Researcher: The starting design is a nanobody against the cell filamentation protein Fic, from the Terrabacteria group.

Target: MYEVITKLKKELDDRRPLNQNVVKNLRETIRVLWTYHSNAIEGNTLSLVETKIVLEEGITIGGTTLREHFEIINHAEAIDYIEDIVNRDIELSESVLKDIHRLILRNIDVSNAGKYRNIDVYIQGSQHIPPQPFLVEPQMQDLFLWYSQNKGSIHPVELAAKFHFKFVYIHPFIDGNGRTARLLMNLILMKGGYPPAILKSDSEQRVKYYKALEKASVDNNIEDFVQFVVDNVEDSLRMYLRVARPK

Starting binder: EVQLVESGGGVVQPGRSLRLSCAASGFTFSYYEMHWVRQAPGKGLEWIGNIYTVGITFYNPSLKSLVTISRDDSTNTLYLQMNSLRAEDTAIYYCARRGLLSSSGDILSALDSWGKGTLVTVSS

Structure prediction before any mutation:
């Protein structure tokens, strides 16, 4: 399952340090793609071009809501925060997770930003019922215990995919769980030396994503979701290898 | 036009505290992560720290106990509080804005707009 991406990651590592001028445009492109797709999966209507304009200019786009505008800006700032966490070798913790969520919901839902829910929630289109509110905090603590116990022993891509699934299974926030999960997954990938994976928002890929998560939740079989993440990691690795010339 | 104007610099005695301000205009201040950077005479740029739009801060480890960054989005103002000033803290202090699109392995290269700086001189 991980042989191809492990080989590609080794090829990329052999070309490090990467020429900063060469990879700068790719990093900016990935930032725009990641922001666009993650928000579009959640129903944001800004196009890829409009997302780029908002990020380049810091301006609003006519015909879109103020909420949608903040979703774009907030996601870009959350990426900055994740990069700081990785570059400073700060461990992923419950505090970091809540900080990411505070950034995601800034100016959107201040009263719930960074705070676990105290009401029951339901996931639209899913048979899975998330835990009752009083179970959220202890289950999140169990998730971080699982993370600390496994981060040195399983493949980084498997760790990231399983963390994403376990996080959305608990569904600890009223809103912003999907975007937060994808940011956390990429934080774990980047700590493992992998580029961020971009889960695509087109209909086919979105259906594949949700079906893989449903099968993991209902049938206790995460294999399709792990493979889905592996495929997107491979795509990101190949994007970097195209611009990173062999030594 | 993006403008960042630092103030509050001057001559101070060692051991004293000083608060610098940065007035922002020409952009929506509340959208942007903000930074402080300094340059001592004859030396390179030294990153001091940053503040995210929700108040999260990171500091240069060598300065962490000596500085505090805050922001007031209602007045478009960034602040740097410095305590227990030493002669080696003599520098030009710059406020800077991180671009929304920029992604970098180097913090300083991600800063797309800079103030002209304010001079702090620590001497008796």

How does it sit?

Modeller: Every structure and outcome here is a computed prediction, not a laboratory measurement. Numbering is sequential along each chain, without an antibody scheme.

The binder lies against a mostly helical surface. In its CDR2 loop, Tyr52 rests on target Glu77, Asp80, Tyr81 and Leu103, flanked by binder Val54 and Phe58. In CDR1, Tyr31 meets target Phe70 and Ile73, and Glu33 lies near target Asp80 and Asp84. In CDR3, Arg98 pairs with target acids, while Leu100 and Leu101 touch target Leu55. This design is our first baseline.

Researcher: Is Ser102Glu, in CDR3, an upgrade over the baseline for binding?

Modeller: No, it's predicted to be a sideways move. Serine only grazes the target. Glutamate adds a salt bridge to target Lys24 and a backbone hydrogen bond to target Arg31, but sits near target Glu28, where repulsion may cancel the gains.

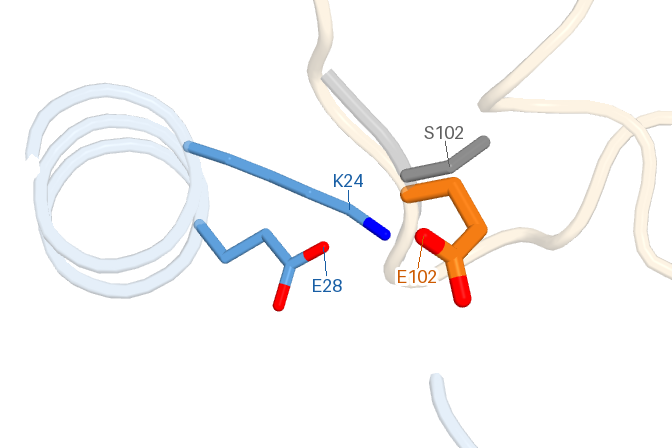
Ser102Glu, with the old side chain gray, the new one orange, and target Lys24 and Glu28 blue. These views use one predicted model apiece and draw its polar contacts as dashes; the description keeps to bonds found in a majority of the models.

Researcher: Does Arg98Ala, in CDR3, make this a weaker binder?

Modeller: Yes, far weaker in the prediction. Arginine lies against target Asp80 and forms salt bridges with it and target Glu83. With alanine, the candidate can't be placed reliably, suggesting that this acidic patch needs a long, positive partner.

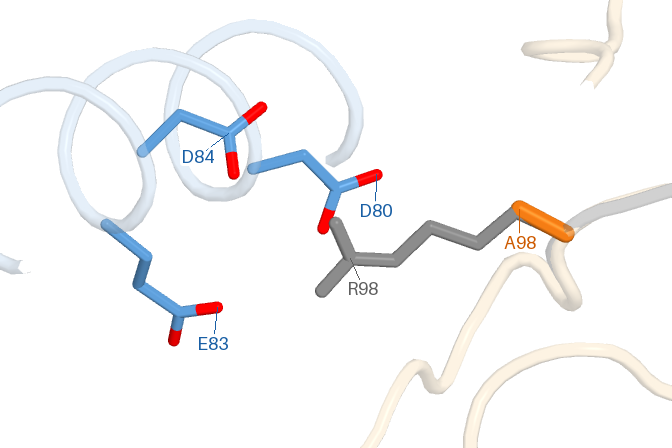
Arg98Ala laid onto the baseline pose, with target Asp80, Glu83 and Asp84.

Researcher: Does binding get worse or better with Leu101Asn, in CDR3?

Modeller: Worse, by the prediction. Leucine contacts target Glu28, Leu55 and Glu56, and asparagine keeps only the latter two. Binder Ser104 gains a hydrogen bond to target Glu83, but that apparently can't replace leucine's nonpolar packing.

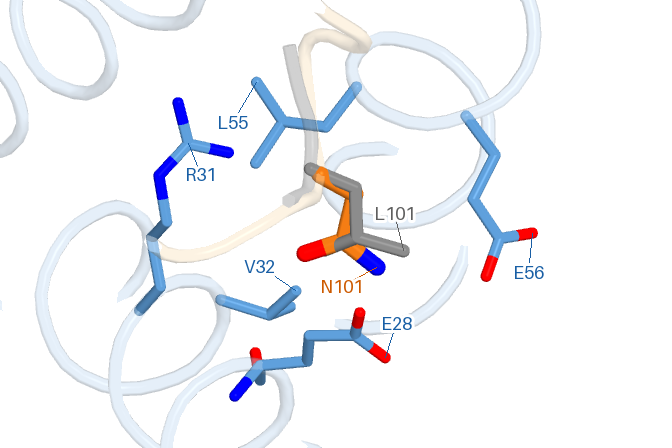
Leu101Asn beside target Glu28, Leu55 and Glu56.

Researcher: Is Leu101Arg an upgrade?

Modeller: No, it's a large predicted downgrade. Arginine forms a salt bridge with target Glu56 but gives up leucine's contacts with target Glu28 and Leu55. Binder Asn50 also loses its hydrogen bond to target Asp84. Despite the surrounding acids, hydrophobic packing seems to matter more here than charge pairing.

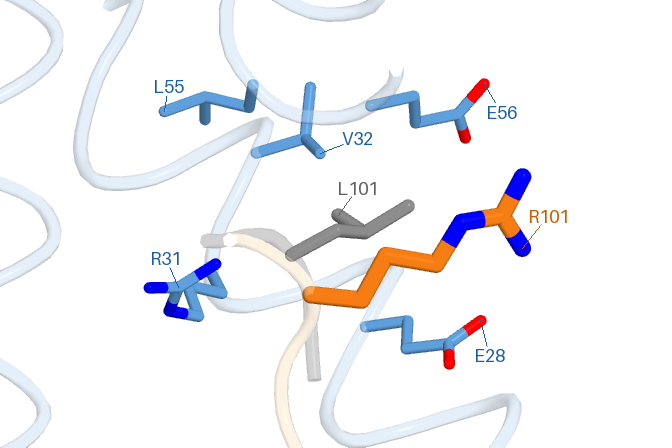
Leu101Arg beside target Glu28, Leu55 and Glu56.

Researcher: Does Ser102Asn weaken the binder?

Modeller: No, predicted binding is about unchanged. Like serine, asparagine only brushes target Glu28, Arg31 and Asp80, so its amide appears to add little.

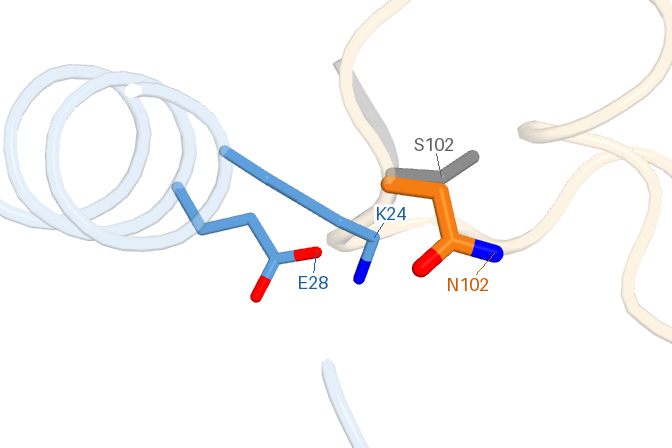
Ser102Asn near target Lys24 and Glu28.

Researcher: Is binding worse or better with Tyr52Ile, in CDR2?

Modeller: Much worse, as modelled. Besides packing its ring, tyrosine hydrogen-bonds to target Asp84 and the backbone of target Asp80 and Tyr81. The isoleucine candidate has no dependable placement, plausibly because it lacks both the ring's reach and the hydroxyl.

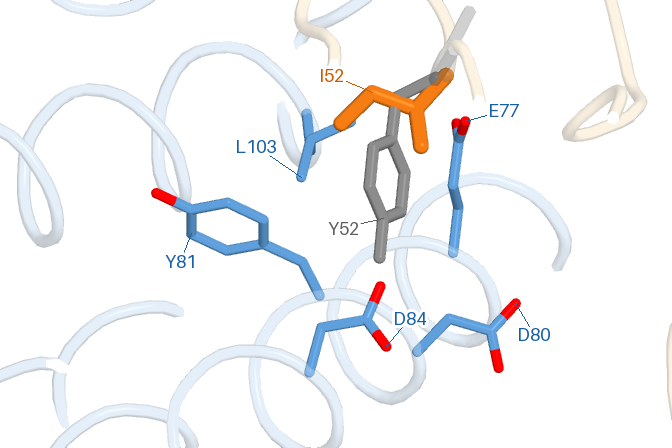
Tyr52Ile laid onto the baseline pose, with target Glu77, Asp80, Tyr81 and Asp84.

Researcher: Is Val54Tyr, also in CDR2, an upgrade?

Modeller: No, a steep downgrade is predicted. Valine nestles against target Arg102, Leu103 and Arg106, with a backbone hydrogen bond to that Arg102. With tyrosine the binding arrangement becomes uncertain, perhaps because the ring is too bulky.

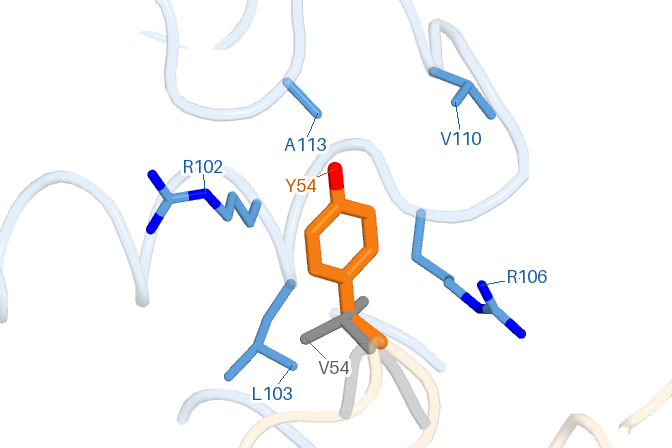
Val54Tyr with target Arg102, Leu103 and Arg106.

Researcher: Does Phe58Tyr, in CDR2, make binding weaker?

Modeller: Yes, it's expected to be weaker. Both rings touch target Tyr81, Arg88 and Ile90, but tyrosine loses contact with target Asp84. Hydrogen bonds also vanish from binder Asn50 to that aspartate and from binder Tyr52 to the target backbone. The extra hydroxyl may disturb this neighboring network.

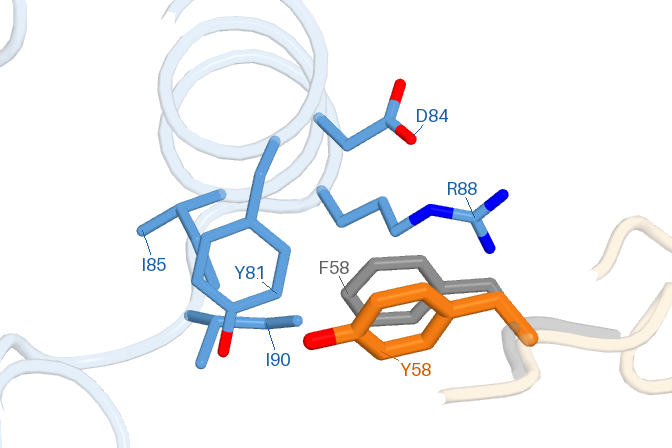
Phe58Tyr among target Tyr81, Asp84, Arg88 and Ile90.

Researcher: Does binding get worse or better with Ser102Ala?

Modeller: Better, the prediction says, so this becomes the baseline. Where serine hardly engaged, alanine's backbone hydrogen-bonds to target Arg31, and binder Ser104 bonds to target Glu83. Each bond also appears in an earlier candidate that brings no improvement, so the contacts don't fully explain the gain.

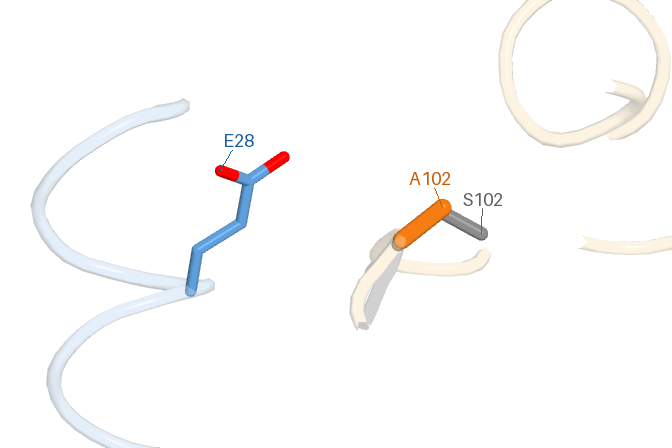
Ser102Ala near target Glu28.

Researcher: Is Glu33Ile, in CDR1, an upgrade over that baseline?

Modeller: Yes, it's a predicted upgrade, and it joins Ser102Ala in the baseline. Glutamate holds a negative charge near target Asp80 and Asp84, whereas isoleucine packs against target Glu77 and Asp80. Trading repulsion for packing probably helps, even though binder Tyr52 loses touch with target Leu103.

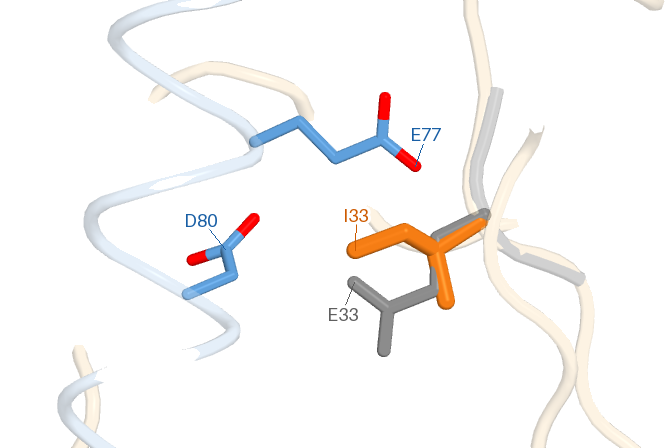
Glu33Ile beside target Glu77 and Asp80.

Researcher: Does Tyr52Asn make this a weaker binder?

Modeller: Yes, far weaker as computed. Asparagine merely skims target Glu77 and Leu103, without tyrosine's packing or hydrogen bonds. Binder Asn50 and Val54 also lose their bonds to target Asp84 and Arg102, respectively. A short polar side chain seems no more able to replace tyrosine than isoleucine is.

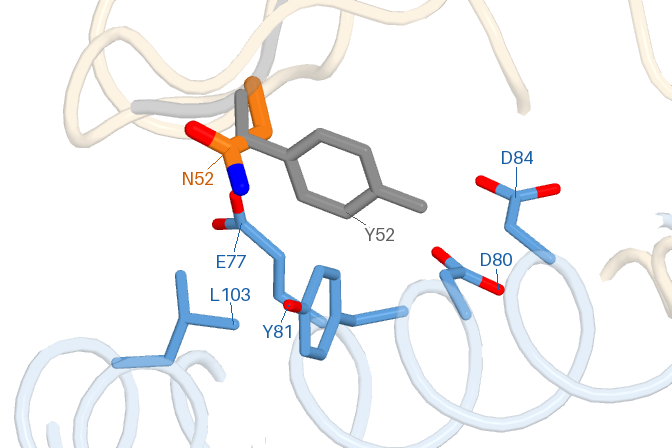
Tyr52Asn with target Glu77, Asp80, Tyr81, Asp84 and Leu103.

Researcher: Is binding worse or better with Tyr31Ile, Tyr32His, Tyr52Asn and Ser104Tyr together, spanning all three loops?

Modeller: Much worse, by the prediction. In the baseline, binder Tyr31 contacts target Gly58, Phe70 and Ile73, binder Tyr32 is peripheral, and binder Ser104 rests on target Glu83. The candidate has no trustworthy pose. Tyr52Asn is damaging alone and might suffice, so the other edits can't be judged.

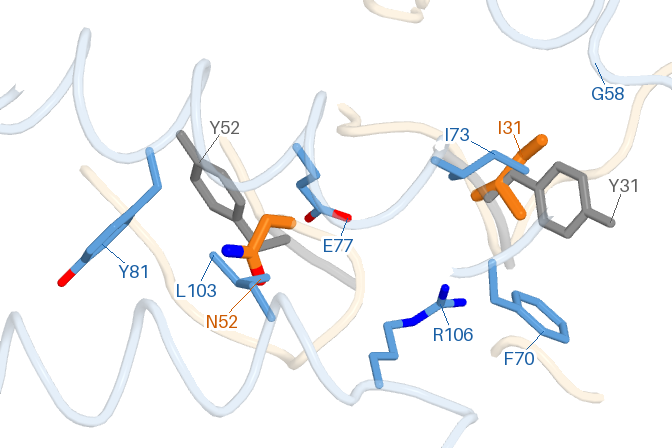
Tyr52Asn and Tyr31Ile with target Gly58, Phe70, Ile73, Glu77 and Tyr81.

Researcher: Is Tyr32Arg in CDR1, with Thr53Arg, Val54Ala and Ile56Trp in CDR2, an upgrade?

Modeller: No, it's a large modelled downgrade. In the baseline, binder Thr53 hydrogen-bonds to target Glu77 and Arg106, and binder Ile56 lies on target Tyr81 and Asp99. Enlarging both while trimming binder Val54 may spoil the fit, but the new contacts are uncertain and no single edit can be blamed.

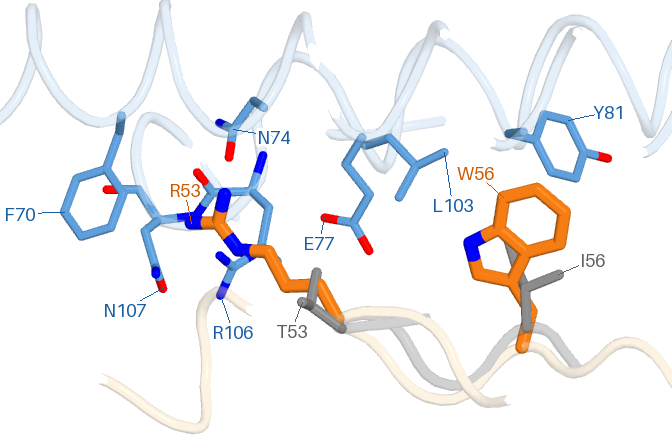
Thr53Arg and Ile56Trp laid onto the baseline pose, with target Glu77, Tyr81, Leu103 and Arg106.

Researcher: Do Leu101Phe, Gly105Ala, Asp106Asn and Ala110Val, all in CDR3, weaken binding?

Modeller: No, they're predicted to strengthen it, and all four enter the baseline. Leucine by now contacts target Leu55 and Glu56. Phenylalanine keeps these, reaches target Glu28, Val32 and Lys52, and makes backbone hydrogen bonds to target Arg31 and Leu55. Binder Ser103 gains a hydrogen bond to target Arg27, while binder Arg98 loses its bridge to target Glu83.

Before and after, binder position 105 only grazes the target, and 106 and 110 make no lasting contact. The broader hydrophobic ring is therefore a plausible cause, though no candidate isolates it.

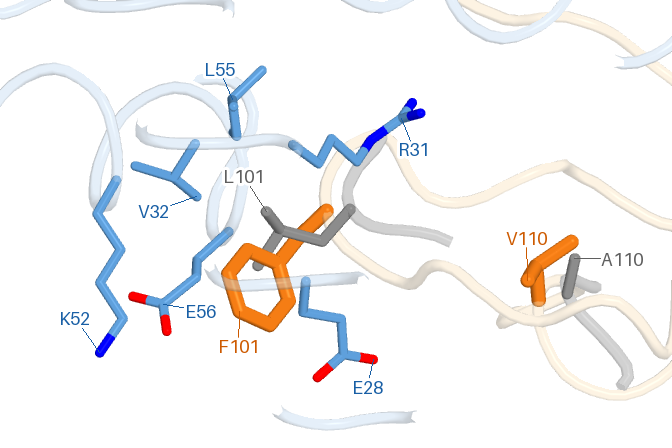
Leu101Phe and Ala110Val, with target Glu28, Arg31, Val32, Lys52, Leu55 and Glu56.

Researcher: Which design is best overall?

Modeller: The one carrying Glu33Ile, Leu101Phe, Ser102Ala, Gly105Ala, Asp106Asn and Ala110Val. It's predicted to bind far better than the start, with a confidently modelled interface.

Final binder: EVQLVESGGGVVQPGRSLRLSCAASGFTFSYYIMHWVRQAPGKGLEWIGNIYTVGITFYNPSLKSLVTISRDDSTNTLYLQMNSLRAEDTAIYYCARRGLFASSANILSVLDSWGKGTLVTVSS

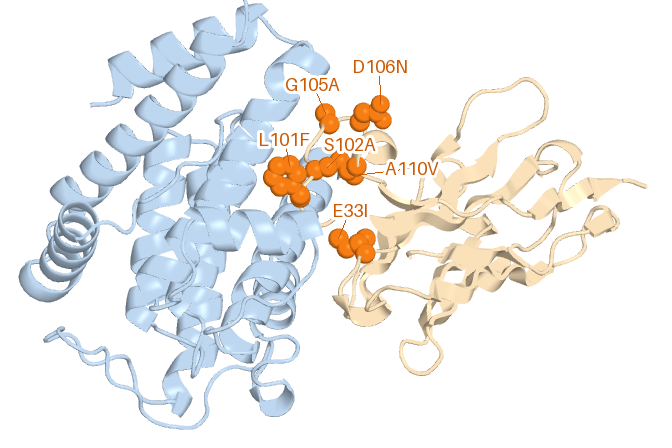
The final complex, with the target pale blue, the binder pale orange and side chains that differ from the start as orange spheres.

Researcher: What does this target want from a binder?

Modeller: The predictions favor tyrosine at binder position 52, for packing and hydrogen bonds, and arginine at 98, facing target Asp80. Around them, they favor the binder's compact Val54, hydroxyl-free Phe58, and nonpolar Ile33 against the acidic helix. In CDR3 they favor alanine at 102 and a sizeable hydrophobic side chain at 101, with phenylalanine in the best combination.

On the binder, they argue against shortening 52 or 98, putting tyrosine at 54 or 58, leaving an acid at 33, and making 101 polar or charged, even when that offers a salt bridge.